# Fitting a nanobody to a GreA-family elongation factor

The target is a GreA-family transcription elongation factor from Oxalobacteraceae, or possibly one domain of it. The site is mostly helical, with some loop residues, and mixes hydrophobic and charged side chains.

Target sequence: MKNERYLTQNDAATLSRIAEHLLRMGEVEINAGEQLIDIISTSIILPVDVQRKGYVTLYSTVSYSPVDTEEVRKLTIVCPQDANPQLALISALTPIGLALIGRKALTTVEVALPSKRVEKLKILDVTPLDSTMGELALS

Starting nanobody: QVQLQESGGGLVQPGGSLRLSCAASGDISSFNLMGWYRQSPGKQRELVATIFVIASMKHVYSVKGRFTISRENAKNAWYLQMNSLKPEDTGVYYCHAFNILIGSSWGQGTQVTVSS

Structures and outcomes here are predictions, not measurements, and may be mistaken. Numbering runs sequentially along each chain rather than following an antibody scheme. Every swap is in the nanobody, and each candidate is built from and compared with the current lead, initially the starting sequence.

## CDR2, CDR3 and the target helices

The first candidate is F52->K + S104->L. In CDR2, F52 rests against target A19, E20, L23 and I37, while S104 in CDR3 hydrogen-bonds to the backbone of target S41. Predicted binding is much weaker, and no reliable pose emerges. Lysine may dislike the hydrophobic patch, and leucine has no side-chain hydrogen bond to offer.

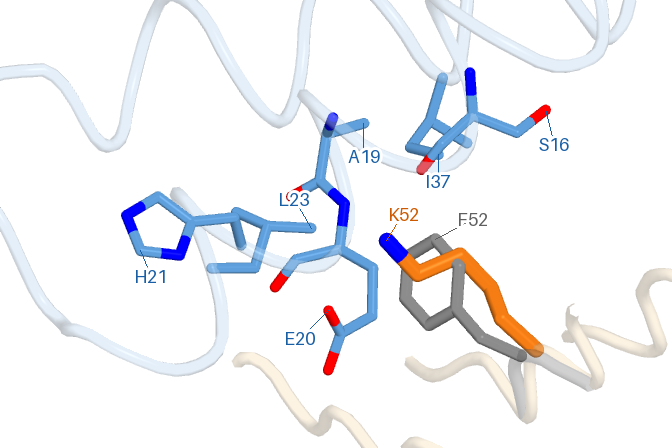
F52->K overlaid on the lead's pose near target A19, E20, L23 and I37, with the old side chain gray, the new one orange and target residues blue. Only one of the repeated predictions is pictured each time, with dashes for its possible hydrogen bonds; only those that persist from model to model count as bonds in the text.

Next comes I54->D + L101->Q + S104->L. I54 contacts target R17 and E20, L101 grazes target Q9 and I45, and S104 bonds to target S41. The modelled interface deteriorates sharply, leaving the placement uncertain. An acid beside target E20 and the loss of serine's hydroxyl are both plausible causes.

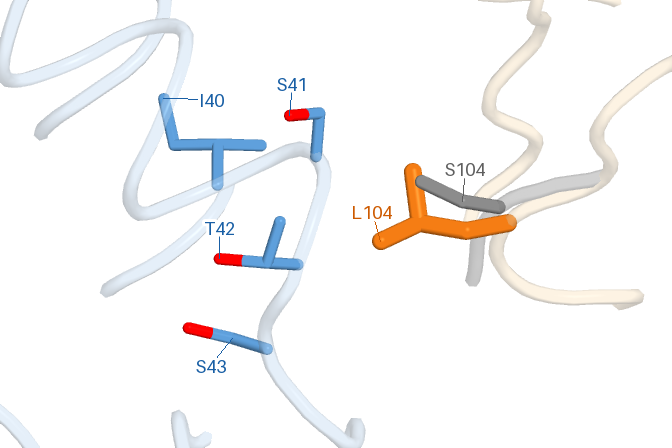
S104->L overlaid on the lead's pose beside target I40 to S43.

L33->V + F52->Y + I100->V alters the F52 ring, L33's faint contact with target I37 and I40, and I100's packing against target A13. It is far inferior by the score and has no dependable pose. Tyrosine's hydroxyl may fit poorly, but the swaps are not separated here.

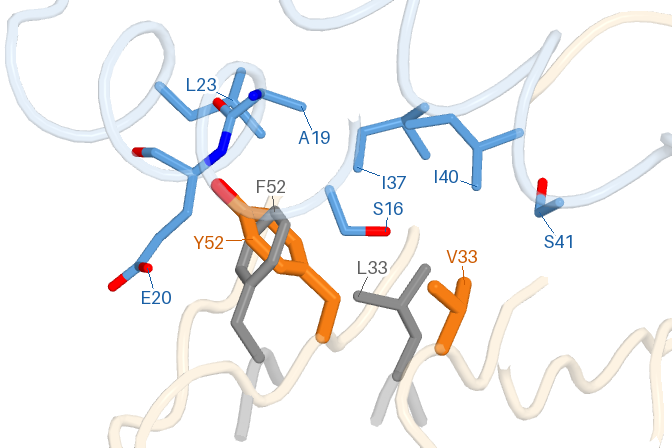
F52->Y and L33->V with target E20, L23, I37 and I40.

L33->F + F98->P enlarges the lightly engaged L33 and removes a ring that lies against target I40 and I45. The pair is predicted to be very harmful. Without a trustworthy pose, crowding at position 33 or a proline-distorted CDR3 can only be guesses.

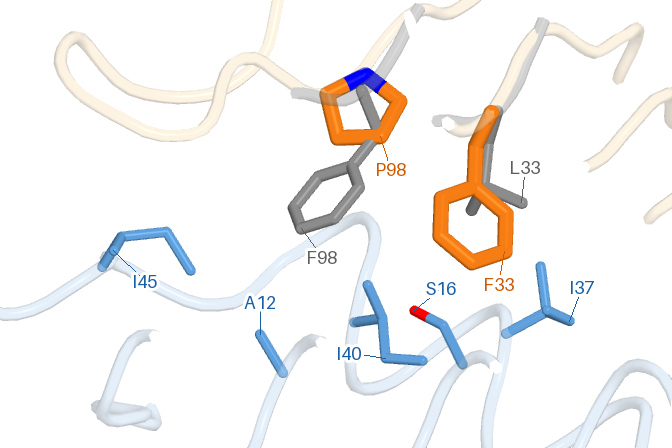
F98->P and L33->F overlaid on the lead's pose near target I37, I40 and I45.

F98->V + S104->N replaces that same ring and the serine bonded to target S41. Predicted binding is far weaker, with no settled placement. Asparagine can still donate hydrogen bonds, so suspicion leans toward valine's shorter reach.

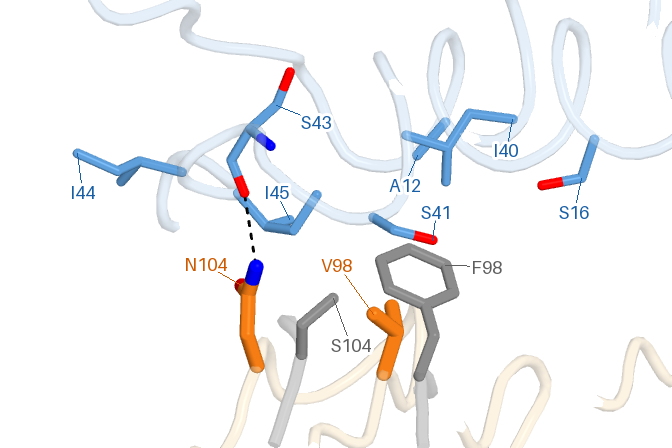
S104->N and F98->V with target I40, S41, S43 and I45.

F52->I + H96->Y + S104->D changes the ring beside target L23 and I37, plus two residues touching target S41. The modelled interface deteriorates badly and no clear pose remains. One possible contributor is that charged aspartate cannot donate a hydrogen bond to a backbone carbonyl.

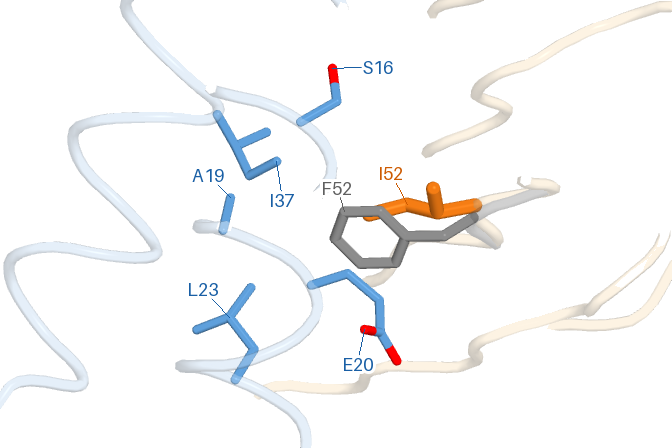
F52->I overlaid on the lead's pose near target A19, L23 and I37.

## The CDR3 tip

I100->V, now alone, trims one carbon from the side chain touching target A13. Predicted binding is stronger, and this becomes the current lead. V100 contacts both target A12 and A13, and neighboring L101 settles against target Q9, suggesting that the smaller residue lets the loop seat better. The earlier loss with this swap therefore probably comes from L33->V, F52->Y or their combination.

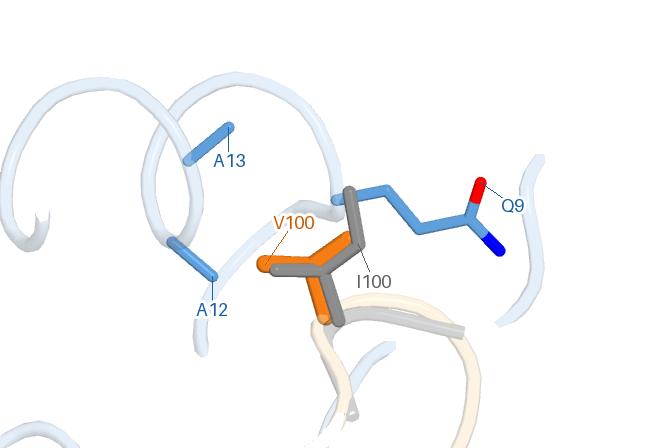
I100->V with target Q9, A12 and A13.

In K58->H + L101->N, the lysine has no consistent partner and the leucine leans on target Q9. The modelled interface improves, so both swaps carry forward. N101 keeps that packing and adds a backbone hydrogen bond with target Q9. H58 still lacks a steady contact, while nanobody Y61 gains packing against target E34. A polar residue may suit the loop tip, though neither swap can claim the gain alone.

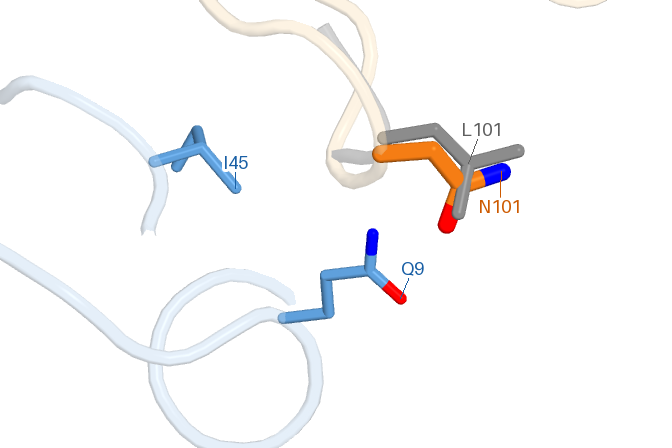
L101->N with target Q9 and I45.

## CDR2 and the CDR3 flank near target I45

F52->D + N99->L + S104->I replaces the ring on target E20, L23 and I37, an asparagine skimming target I45, and the serine bonded to target S41. This candidate is far inferior by the score, with no credible pose. Putting an acid between hydrophobic residues and a glutamate is probably costly.

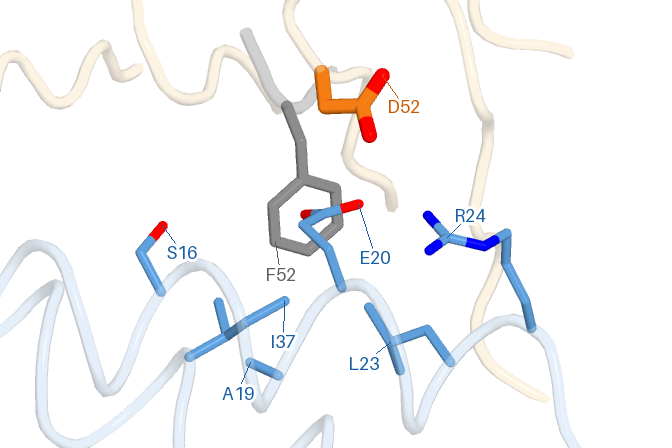
F52->D with target E20, L23, R24 and I37.

With I54->E + G103->Y + S104->E, the affected contacts are packing against target E20, a light touch on target I45 and the bond to target S41. Predicted binding is much weaker and the pose is unresolved. Repulsion from target E20 could contribute, as could bulk in CDR3.

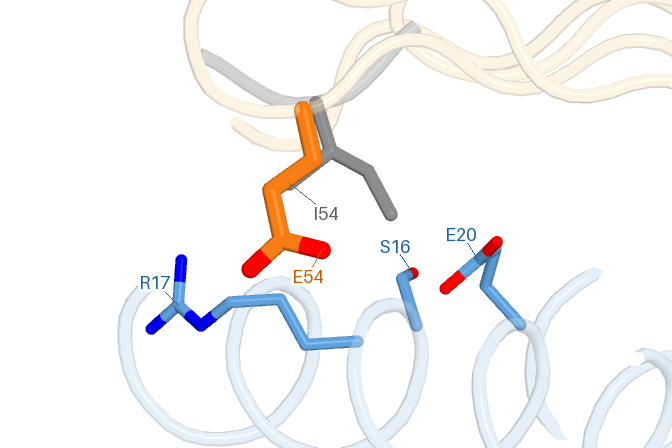
I54->E overlaid on the lead's pose near target S16, R17 and E20.

G103->I + S104->N revisits the glycine near target I45 and the serine at target S41. The combination is predicted to be very harmful. Yet N104 hydrogen-bonds to the backbone of target I40, S41 and S43, and nanobody W106 also bonds to that of S41. I103 finds no lasting partner, V100 loses target A12, and N101 loses target Q9. The new bonds apparently fail to repay a loosened tip.

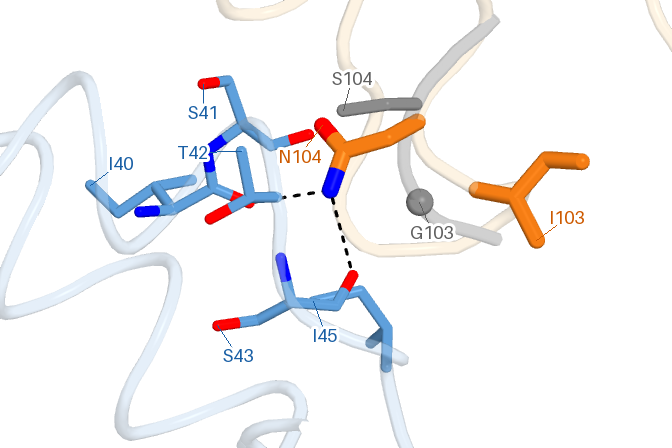
S104->N and G103->I with target I40, S41, S43 and I45.

N99->L + G103->N changes two residues that only brush target I45. The modelled interface deteriorates severely, with no reliable placement. Such faint contacts do not explain the drop, so loop shape may be involved.

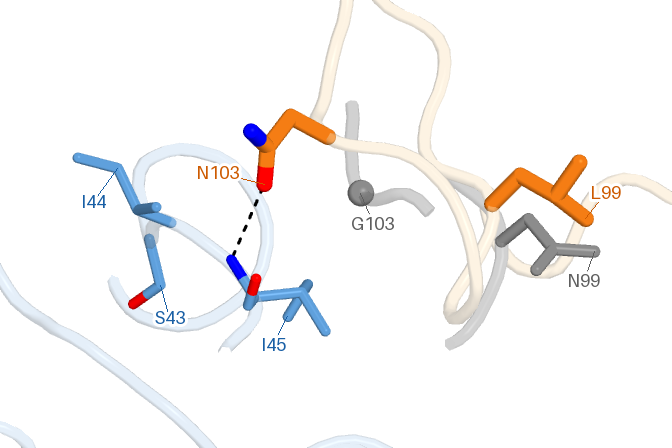
G103->N and N99->L with target S43, I44 and I45.

F52->H + I102->F + G103->M changes the ring on target L23 and I37 and two residues at the fringe of target I45. Predicted binding is again far weaker, and the pose is uncertain. A more polar ring and the loss of glycine's backbone freedom are both suspects.

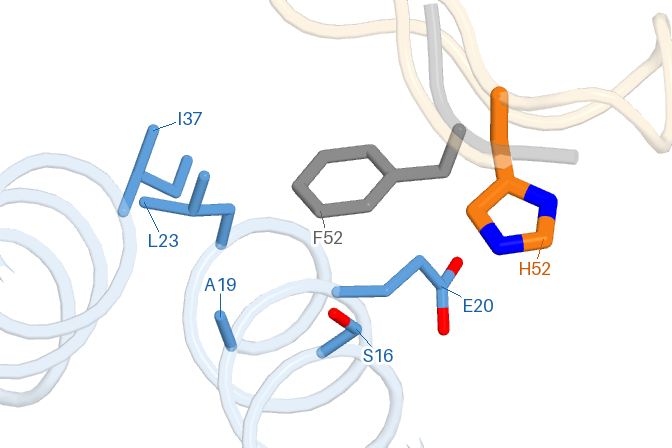
F52->H overlaid on the lead's pose near target E20, L23 and I37.

I102->R + S104->N replaces an isoleucine grazing target I45 and the serine bonded to target S41. It is predicted to be harmless but about level with the current lead, which stays. R102 has no steady partner, while N104 and W106 make the same backbone bonds as with G103->I. The tip loses its contact with target A12 and its bond to target Q9, though it still packs against Q9. This implicates G103->I in the earlier loss, unless arginine is compensating here.

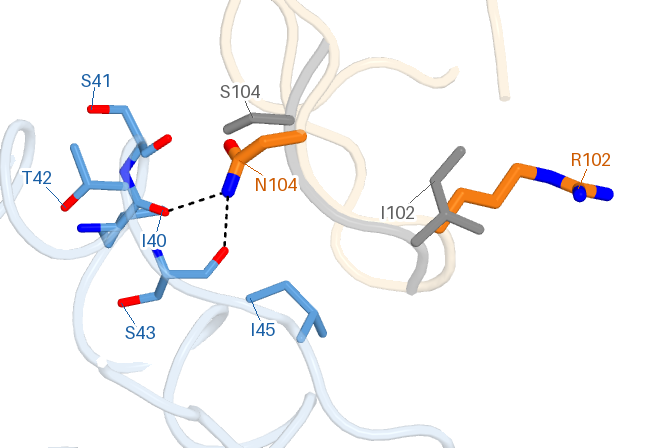
S104->N and I102->R with target I40, S41, S43 and I45.

N101->Y + G103->N exchanges the asparagine bonded to target Q9 and the glycine beside target I45. The result is far inferior by the score. Y101 touches target Q9 without the hydrogen bond, while N103 contacts target I44 and bonds to the backbone of target I45. Losing the Q9 bond, the glycine or both may outweigh these additions.

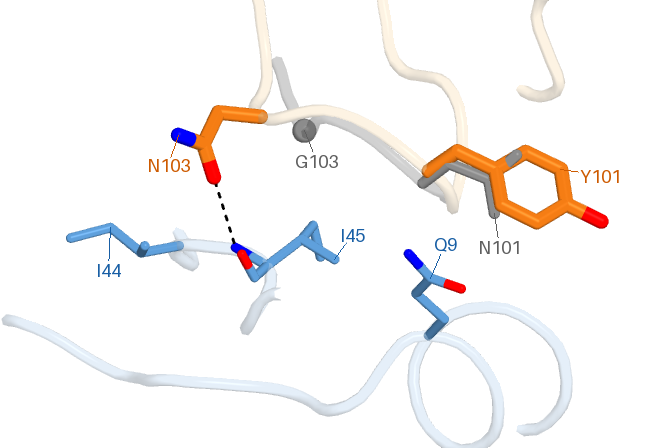
N101->Y and G103->N with target Q9, I44 and I45.

## Around target R17, E20 and R24

V53->D + I54->S + S56->R changes a stretch of CDR2. Of these residues, only I54 has a steady contact, with target E20. The swaps are predicted to be helpful, and all three enter the current lead.

D53 forms a salt bridge with target R17, S54 hydrogen-bonds to target E20, and R56 bridges to E20 while lying against target R24. Elsewhere, nanobody Y37, L47 and H58 gain contacts with target D38, E34 and L23 respectively, while nanobody F52, H59 and Y61 shed some packing. Complementary charges probably help, even though D53 is also near target E20 and R56 near target R24. The individual contributions are unknown.

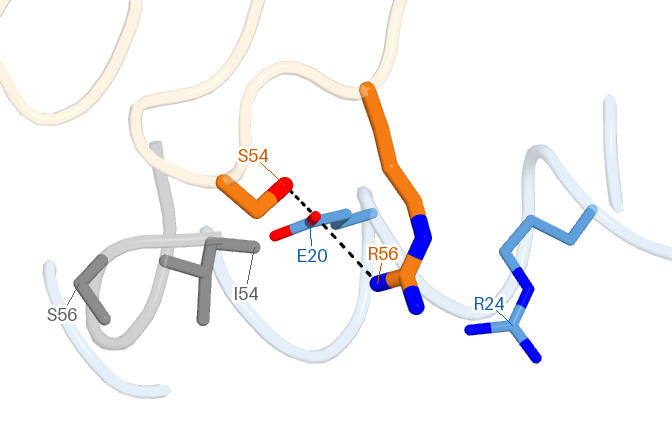
I54->S and S56->R with target E20 and R24, the old binder overlaid on the new pose.

In N32->D + F98->L, the asparagine just reaches target R17, and the ring contacts target A12, I40 and I45. Predicted binding is essentially unchanged, so the current lead stays. D32 finds no stable partner, L98 keeps only target I40, and nanobody Y37 loses its bond to target D38. Leucine may be an adequate hydrophobic substitute, but the contacts do not explain why the losses cost so little.

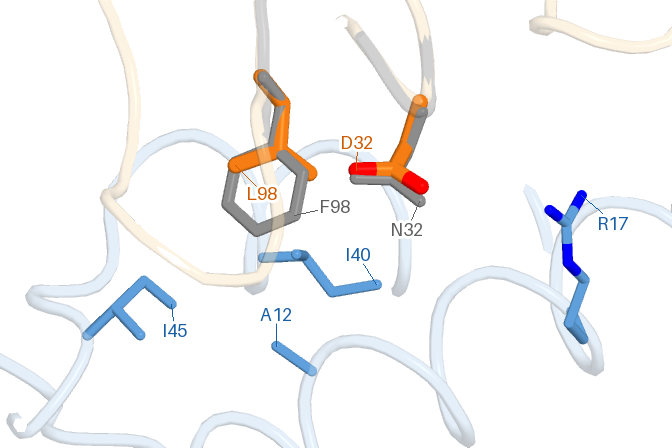
F98->L and N32->D with target A12, R17, I40 and I45.

F52->Y + D53->W + N101->G changes the ring on target E20, L23 and I37, the acid paired with target R17, and the residue bonded to target Q9. The modelled interface deteriorates greatly. Y52 bonds to the backbone of target E20 but leaves L23 and I37. W53 has no steady contact, G101 only skims the target, and nanobody F98 loses target A12. Giving up packing and polar bonds together probably explains the fall.

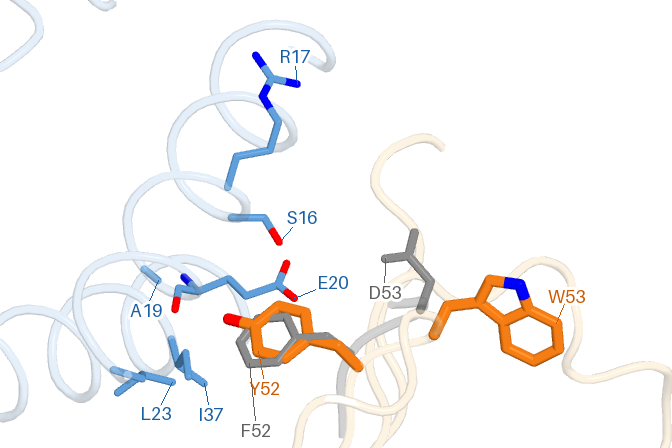
F52->Y and D53->W with target R17, E20, L23 and I37.

## The whole interface

The best design carries V53->D + I54->S + S56->R + K58->H + I100->V + L101->N. Its predicted binding is much stronger than the starting nanobody's, and its interface is confidently modelled.

Final sequence: QVQLQESGGGLVQPGGSLRLSCAASGDISSFNLMGWYRQSPGKQRELVATIFDSARMHHVYSVKGRFTISRENAKNAWYLQMNSLKPEDTGVYYCHAFNVNIGSSWGQGTQVTVSS

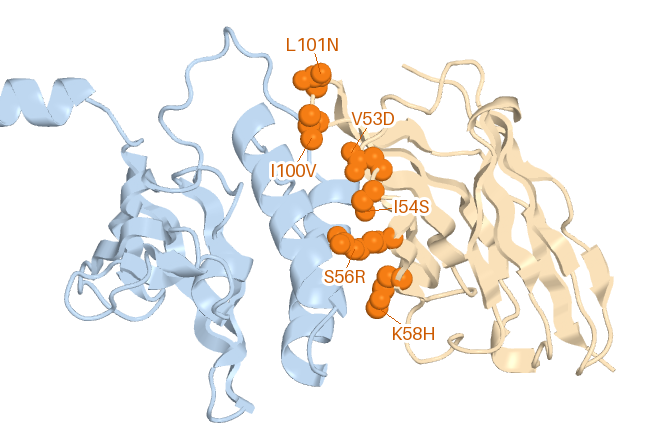
The final complex, with the target pale blue, the nanobody pale orange and side chains that differ from the start as orange spheres.

The predictions favor phenylalanine at nanobody position 52 against target L23 and I37. Beside it, they favor an acid at 53, a small hydrogen-bonding residue at 54 and a base at 56, matched as a group to target R17 and E20. Nanobody L47, H58 and V60 meet target E34, while nanobody Y37, H96 and W106 gather around target S41.

In CDR3, they favor a sizeable hydrophobic residue at 98 against target I40, valine at 100 against target A12 and A13, asparagine at 101 by target Q9, glycine at 103, and a small hydrogen-bond donor at 104 for the backbone of target S41.

They argue against replacing F52 or G103, putting an acid at 54, or making 104 hydrophobic or acidic, although each warning rests on combined swaps. Extra hydrogen bonds along the CDR3 flank bring no predicted gain when the tip loosens its hold on target Q9.